Student: A tyrosine stands out on the helix where this minibinder meets its target, a bacterial CMP/dCMP-type deaminase domain-containing protein.

The target sequence is: MSASDEVFMRLALAEGRKALPACLPNPPVGCVFVKDGAVMASGFTQPPGQHHAEAMALAQSPGDLAGVTAYVTLEPCSFHGRTPSCAKALVARGIQRVVVAMLDPDPRNAGAGIEILKAAGVEVSVGVLERSAVYDMGAYLALSANAATPGSAA

The 67-residue binder starts as: GLSEEEVERLMRRLPGVPLFQQFMEAFRQQMARRPGLSEEERRELFYKNFRRFYRLYGRVLEEELAQ

A model of the two together, with the target as the first chain:
């Protein structure tokens, strides 16, 4: 765990806090994209039916993401729903490295998002500021399993 | 899983634990978005959600209690 990874993950956590309460019942995930030591895009969980944190950051980032590191507070999703999988979207855009604070405890994802990234050759680090992410999101993740909106992916 | 009695015993120990305080706030926010639930339905959801929360993060809760 590098000191710069901790700095950028703290920024991602701060982004996630902006999601509350409008993101509910979805968890307050945050994300920052970093290139050449500078934040180039950021995102946080939008209201239900709208973008995930990663999708928000991707929308601000035209073109190829070569040389970009994504810092994401929760494991990018691996499954299809109303929007494309965030893990697959990052791969499709050529992301170089993804740093994750905590794995998604949802059994449907539970490491599958990490495996999508690794299989594509993306460098992955897991556990950066994990305790802080648990404090910001853990309760909301526990609650979200029982609060999925009708007709949407959980 | 935890029985209701086991949950109640833990609940008596947890009020000062920061992670539990976050759980209570998150639960309050969720219940505010669901005004049509009966008191019994809210209680059932509380135990169901607390059991999941404890299953996921009980180790962290117990570490904070030991401090």
């Amino acid at each position: 765990m590098s000191a710069s990874d901790e700095v950028f993950m703290r920024l991602a956590l701060a982004e996630g806090r902006k999601a509350l309460p409008a993101c509910l019942p979805n968890p307050p995930v945050g994300c920052v994209f970093v290139k050449d030591g500078a934040v180039m895009a950021s995102g946080f969980t939008q209201p239900p039916g709208q973008h995930h944190a990663e999708a928000m950051a991707l929308a601000q980032s035209p073109g190829d993401l070569a040389g970009v590191t994504a810092y994401v507070t929760l494991e990018p999703c691996s499954f299809h729903g109303r929007t494309p999988s965030c893990a697959k979207a990052l791969v499709a855009r050529g992301i170089q490295r993804v740093v994750v604070a905590m794995l998604d405890p949802d059994p449907r994802n539970a490491g599958a998002g990490i495996e999508i990234l690794k299989a594509a050759g993306v460098e992955v680090s897991v556990g950066v500021l994990e305790r802080s992410a648990v404090y910001d999101m853990g309760a909301y993740l526990a609650l979200s399993a029982n609060a999925a909106t009708p007709g949407s992916a959980a | 899983g935890l029985s209701e009695e086991e949950v109640e015993r833990l609940m008596r120990r947890l009020p000062g634990v920061p992670l539990f305080q976050q759980f209570m706030e998150a639960f309050r926010q969720q219940m505010a978005r669901r005004p049509g639930l009966s008191e019994e339905e809210r209680r059932e959801l509380f135990y169901k959600n607390f059991r999941r929360f404890y299953r996921l993060y009980g180790r962290v809760l117990e570490e904070e209690l030991a401090q």

What surrounds that tyrosine?

Tutor: Target Y135 meets binder P18 and L19 from helix 2, and E64 from helix 3. Every structure and outcome here is a prediction, not a measurement.

Student: Binder F23 and F53 rest on target A139, while F27 grazes target L143. After F23M+F27Y+F53I, how well does it bind?

Tutor: Far less well, by prediction. No reliable placement emerges, so contacts cannot explain it. These phenylalanines may help hold the two helices together, but their individual roles are unresolved.

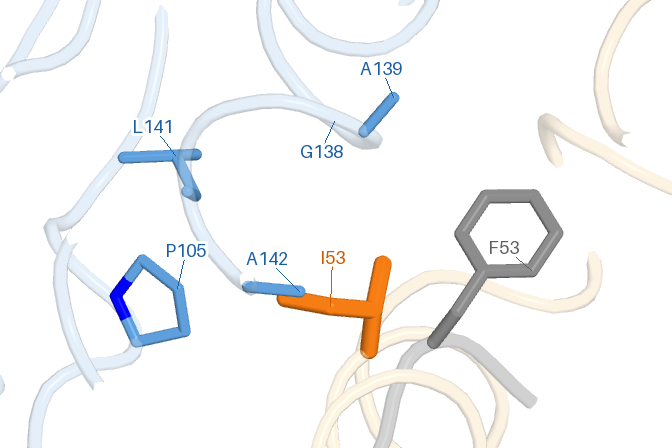
F53I near target G138, A139 and A142, with the old side chain gray, the new one orange and target residues blue. Each close-up shows one of several predicted models, with close polar atoms joined by dashes; a bond that most other predictions lack is treated as absent in the text.

Student: On helix 3, binder N49 touches target L143 and hydrogen-bonds to N146. Binder R52 touches target A142 and A145, bonding to the A142 backbone. Does N49H+R52E retain less affinity than the running best?

Tutor: No, its predicted affinity is about the same, so the starting design stays. Histidine keeps asparagine's contacts, while glutamate loses the backbone bond but reaches target N146. That bond seems dispensable here.

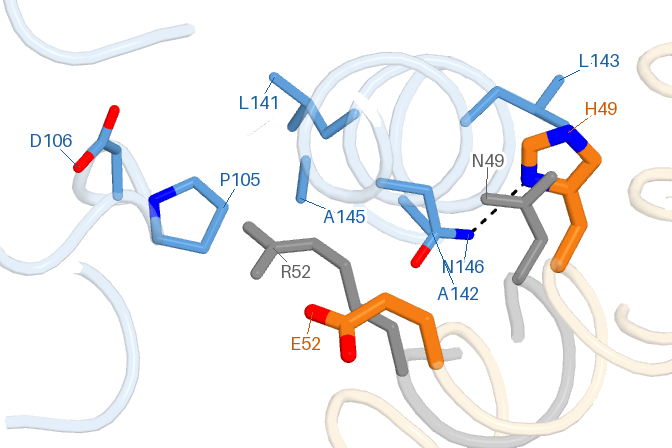
N49H+R52E beside target A142, L143, A145 and N146.

Student: On helix 2, binder Q22 skims target Y135 and A139, and binder F23 sits against that alanine. Would Q22I+F23M lose grip?

Tutor: Yes, its modelled grip loosens sharply, leaving no trustworthy complex. F23M recurs from the first variant, which makes it a suspect, though neither variant isolates it.

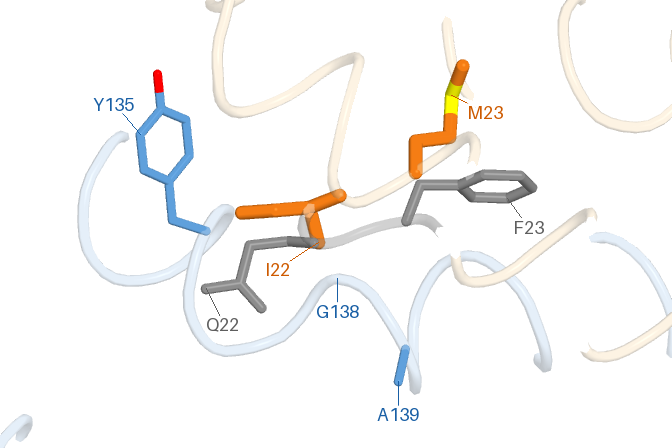
Q22I+F23M near target Y135, G138 and A139.

Student: Back to binder N49, with its contacts to target L143 and N146. Will N49D let the binder engage more strongly?

Tutor: Yes, more strongly in the prediction, and it becomes the running best. Aspartate still touches target L143 and now hydrogen-bonds to both the backbone and side chain of S144. A carboxylate is a good acceptor, which probably outweighs the lost contacts with target N146.

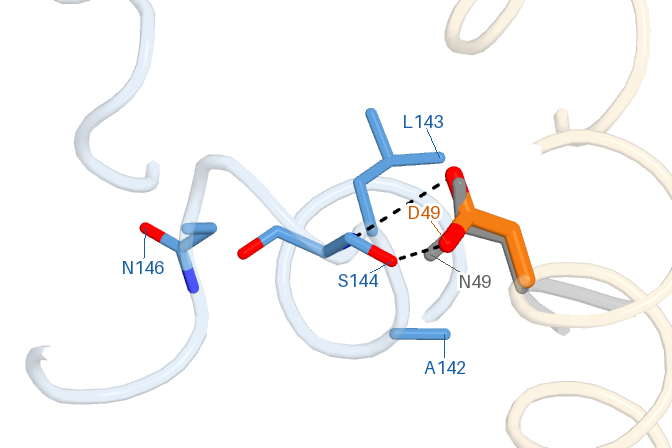
N49D beside target L143, S144 and N146.

Student: Binder Q30 now touches target P25 and L143, while binder R52 touches target A142 and bonds to the L141 backbone. With Q30K+R52W, do we lose affinity?

Tutor: Yes, computed affinity falls. Lysine keeps only target L143, and tryptophan only A142. Binder Q29 and R33 also lose their hydrogen bonds, suggesting that the pair shifts helix 2.

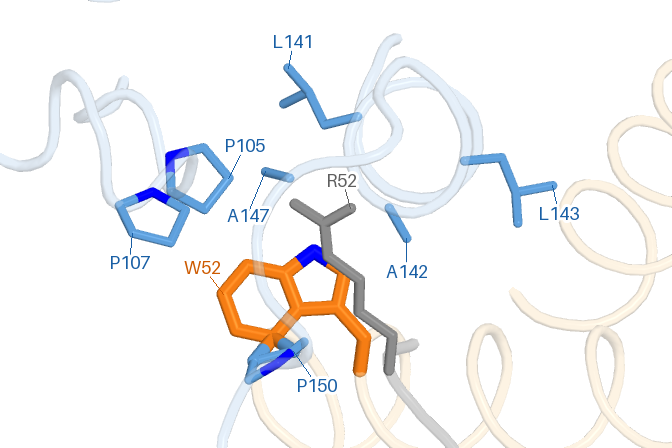
R52W near target L141, A142 and L143.

Student: Binder Q22 brushes target Y135, D136 and A139. On helix 3, Y57 meets target V134 and G138, and V60 meets target R131. How well does Q22R+Y57F+V60Y bind?

Tutor: Better, the prediction says, and all three carry forward. Arginine lies against target Y135, bonds to its backbone and forms a salt bridge with D136. Phenylalanine adds target M102 and P105, while tyrosine adds target V134 and a hydrogen bond to E130. Charge pairing and fuller nonpolar packing may both help.

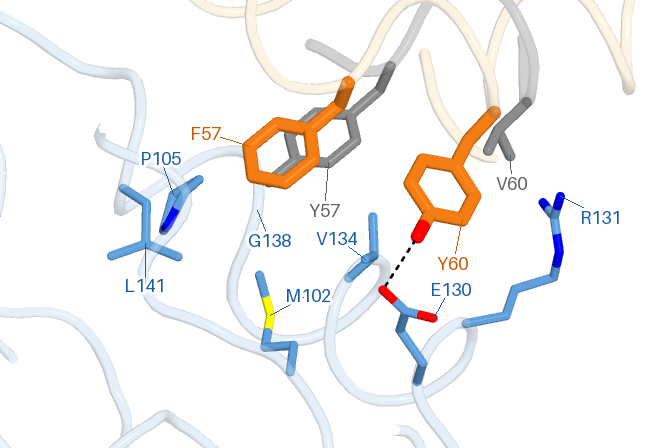
Y57F+V60Y among target M102, P105, E130, R131 and V134.

Student: Binder F57 now covers target M102, P105, V134 and G138. Does F57S retain less affinity than the running best?

Tutor: Yes, it is predicted to retain far less, and no convincing bound arrangement remains. Small, polar serine presumably cannot fill the nonpolar patch that the ring covers.

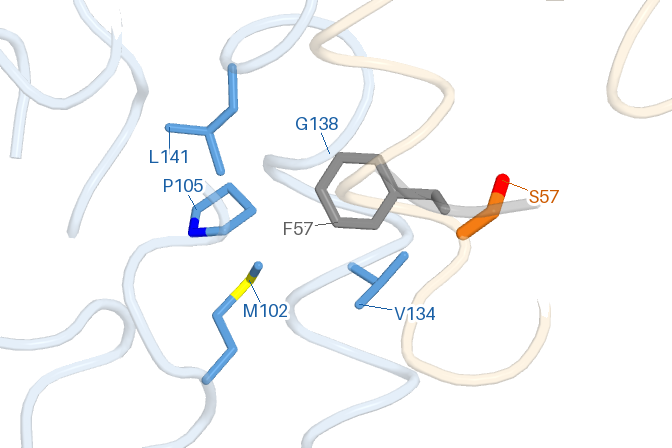
F57S, overlaid on the earlier design's pose, near target M102, P105, V134 and G138.

Student: Binder E63, late in helix 3, forms a salt bridge with target R131. Would E63D loosen the grip?

Tutor: No, the expected grip is about the same, and the running best stays. The shorter acid keeps the bridge. Binder R22 and E64 lose their salt bridges, apparently at little cost.

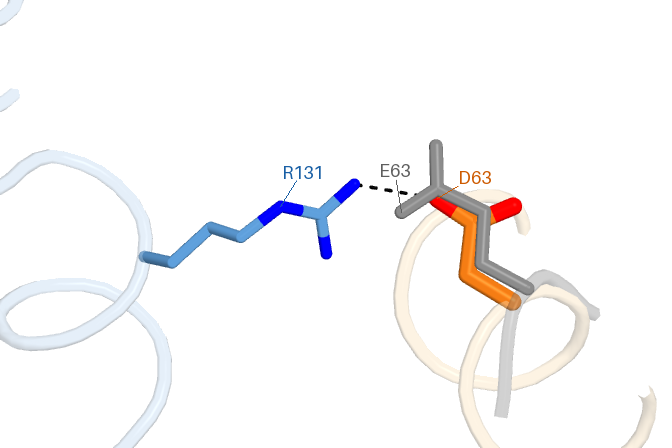
E63D beside target R131.

Student: Binder A26 sits against target A139 and Y140, and binder D49 touches target L143 and bonds to S144. Will A26N+D49W engage more strongly?

Tutor: No, far less strongly in the model. Asparagine keeps alanine's neighbours, and tryptophan keeps target L143 but loses the S144 bonds. That loss, or a polar group crowded into alanine's space, could be responsible.

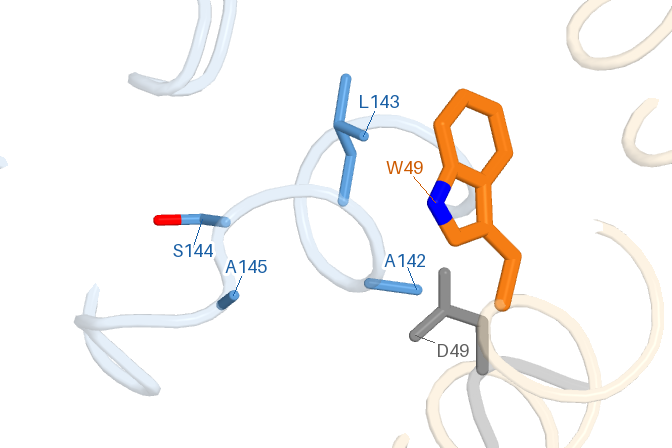
D49W near target L143 and S144.

Student: Binder P15, in helix 1, has no lasting target contact, and L56, in helix 3, touches target P105. If we make P15R+L56Y, do we lose affinity?

Tutor: No, we gain predicted affinity, and both join the running best. Tyrosine spans target P105, D106 and A142, while arginine finds no steady partner. The broader ring is the visible explanation, but an indirect effect of replacing proline remains possible.

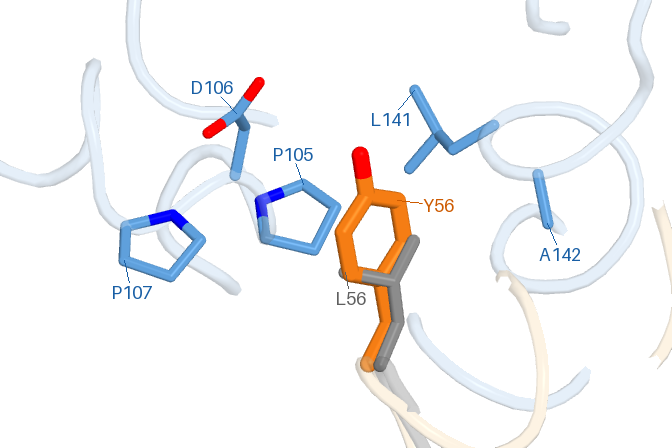
L56Y beside target P105, D106 and A142.

Student: On helix 2, binder L19 rests on target V134 and Y135, and Q29 hydrogen-bonds to target Y140. After L19D+Q29H, how well does it bind?

Tutor: Less well, as modelled. Histidine preserves the bond, while aspartate trades leucine's packing for a salt bridge with target R131. The bridge probably fails to repay the lost nonpolar contact.

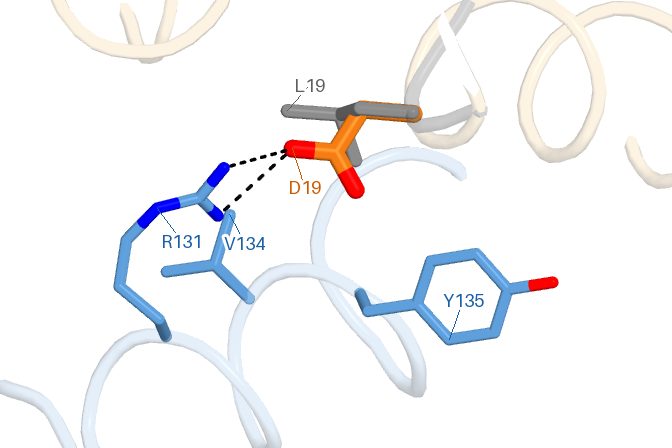
L19D near target R131, V134 and Y135.

Student: Binder F23 still touches target A139, and Q29 bonds to target Y140. Does F23T+Q29I retain less affinity?

Tutor: No, computed affinity is about level, and neither is kept. Threonine still meets target A139, while isoleucine loses contact. Binder F27 now reaches that alanine, and the backbone of binder L19 bonds to target Y135, perhaps compensating. Binder R33 also lets go of target L24.

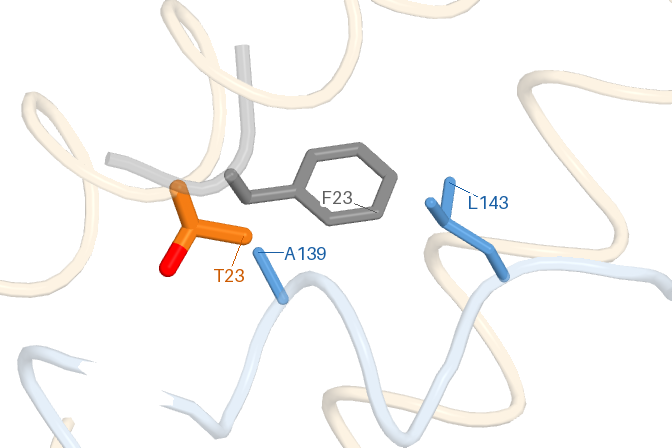
F23T near target A139 and L143.

Student: Binder L45, in helix 3, has no regular partner on the target. Would L45F lose grip?

Tutor: No, its predicted grip stays much the same, so leucine remains. The ring reaches target P150, near the chain's end, which may be too mobile to offer much.

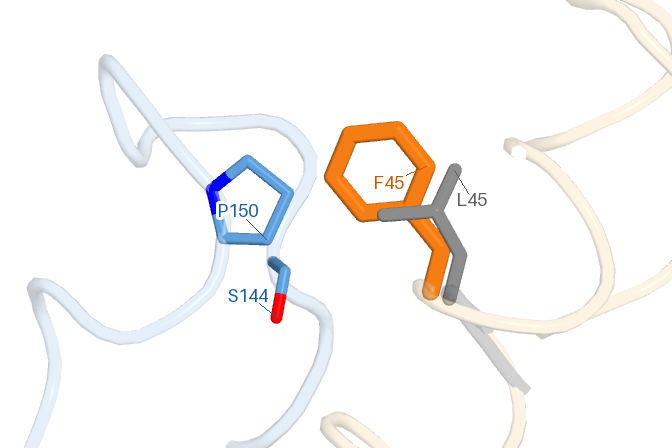
L45F near target S144 and P150.

Student: Binder R33 touches target L24 and bonds to its backbone, R52 touches target A142, and E63 pairs with target R131. Will R33I+R52W+E63D engage more strongly?

Tutor: No, it is expected to engage far less strongly. Isoleucine and aspartate make no steady contact, and tryptophan moves to target S152 and A153. E63D alone is tolerated in an earlier design, so suspicion falls on the other two or on their combination with it.

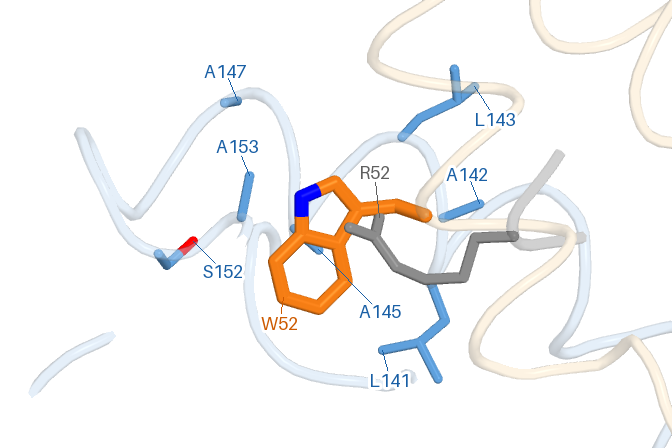
R52W with target A142, S152 and A153.

Student: Binder R22 lies on target Y135 and bonds to the backbones of Y135 and D136. Binder E63 and E64 both pair with target R131. Does R22H+E63I+E64V cost affinity?

Tutor: Yes, predicted affinity falls steeply, with no dependable placement to inspect. Removing both acids leaves target R131 without those partners, and histidine may be too short to replace arginine's bonds.

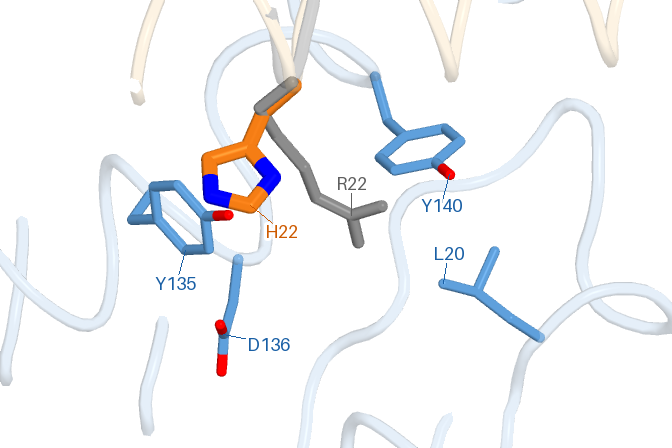
R22H, overlaid on the earlier design's pose, near target Y135, D136 and Y140.

Student: Binder L19 covers target V134 and Y135, and R33 holds target L24. How well does L19A+R33V bind?

Tutor: Less well, by prediction. Alanine only grazes target Y135, and valine has no lasting contact. Shortening both side chains probably weakens the hold at both ends of helix 2.

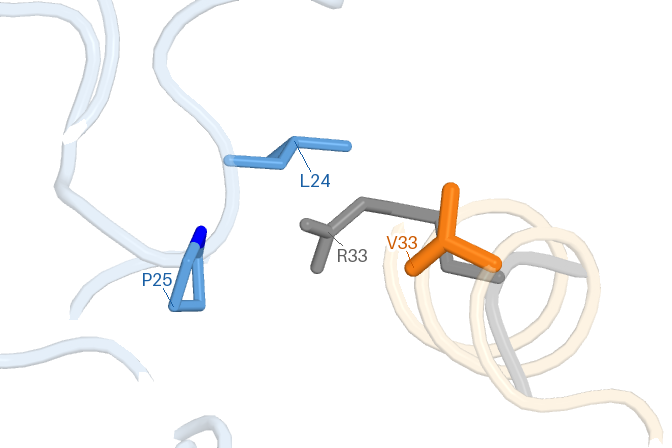
R33V near target L24 and P25.

Student: Binder F23 meets target A139, and F53 covers target G138, A139 and A142. Does F23V+F53T retain less affinity than the running best?

Tutor: Yes, far less in the model, which finds no credible complex. Since binder position 23 accepts threonine in another variant, losing the F53 ring is the likelier cause, though it is not isolated.

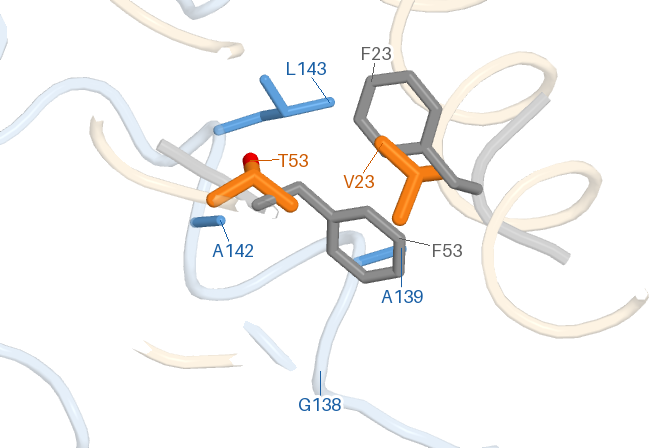
F23V+F53T near target G138, A139, A142 and L143.

Student: Which design is best overall?

Tutor: The one carrying P15R+Q22R+N49D+L56Y+Y57F+V60Y. It is predicted to bind far better than the start, with a confidently modelled interface.

Its sequence is: GLSEEEVERLMRRLRGVPLFQRFMEAFRQQMARRPGLSEEERRELFYKDFRRFYRYFGRYLEEELAQ

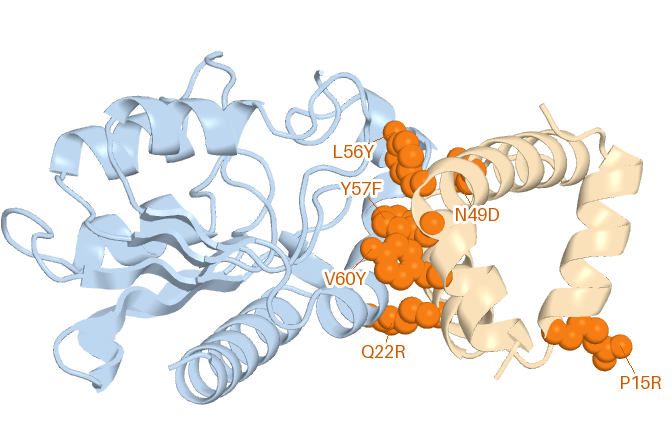
The whole final complex, with the target pale blue, the binder pale orange and side chains that differ from the start as orange spheres.

Student: So what does this target want from a binder?

Tutor: The predictions favor aromatic rings along binder helix 3. F57 has the clearest support, covering target M102, P105, V134 and G138. Binder F53 lies over target G138, A139 and A142, whose small size probably leaves room for a ring. Tyrosines at binder 56 and 60 extend that surface, though each arrives with other substitutions. On helix 2, leucine at 19 appears to suit target V134 and Y135.

Around this centre, they favor matched polar groups: aspartate at binder 49 near target L143 and S144, arginine at binder 22 for the target's Y135 and D136 backbone, and acids at binder 63 and 64 facing target R131. The aspartate helps on its own, although its bonds to target S144 do not persist in the final model.

They disfavor serine at binder 57, and combinations that shrink binder F53 or L19, strip both acids, put tryptophan at 49 or 52, or replace R33 with a branched nonpolar residue. Methionine and valine at binder 23 also deserve caution, while reaching for the target's tail brings no predicted gain.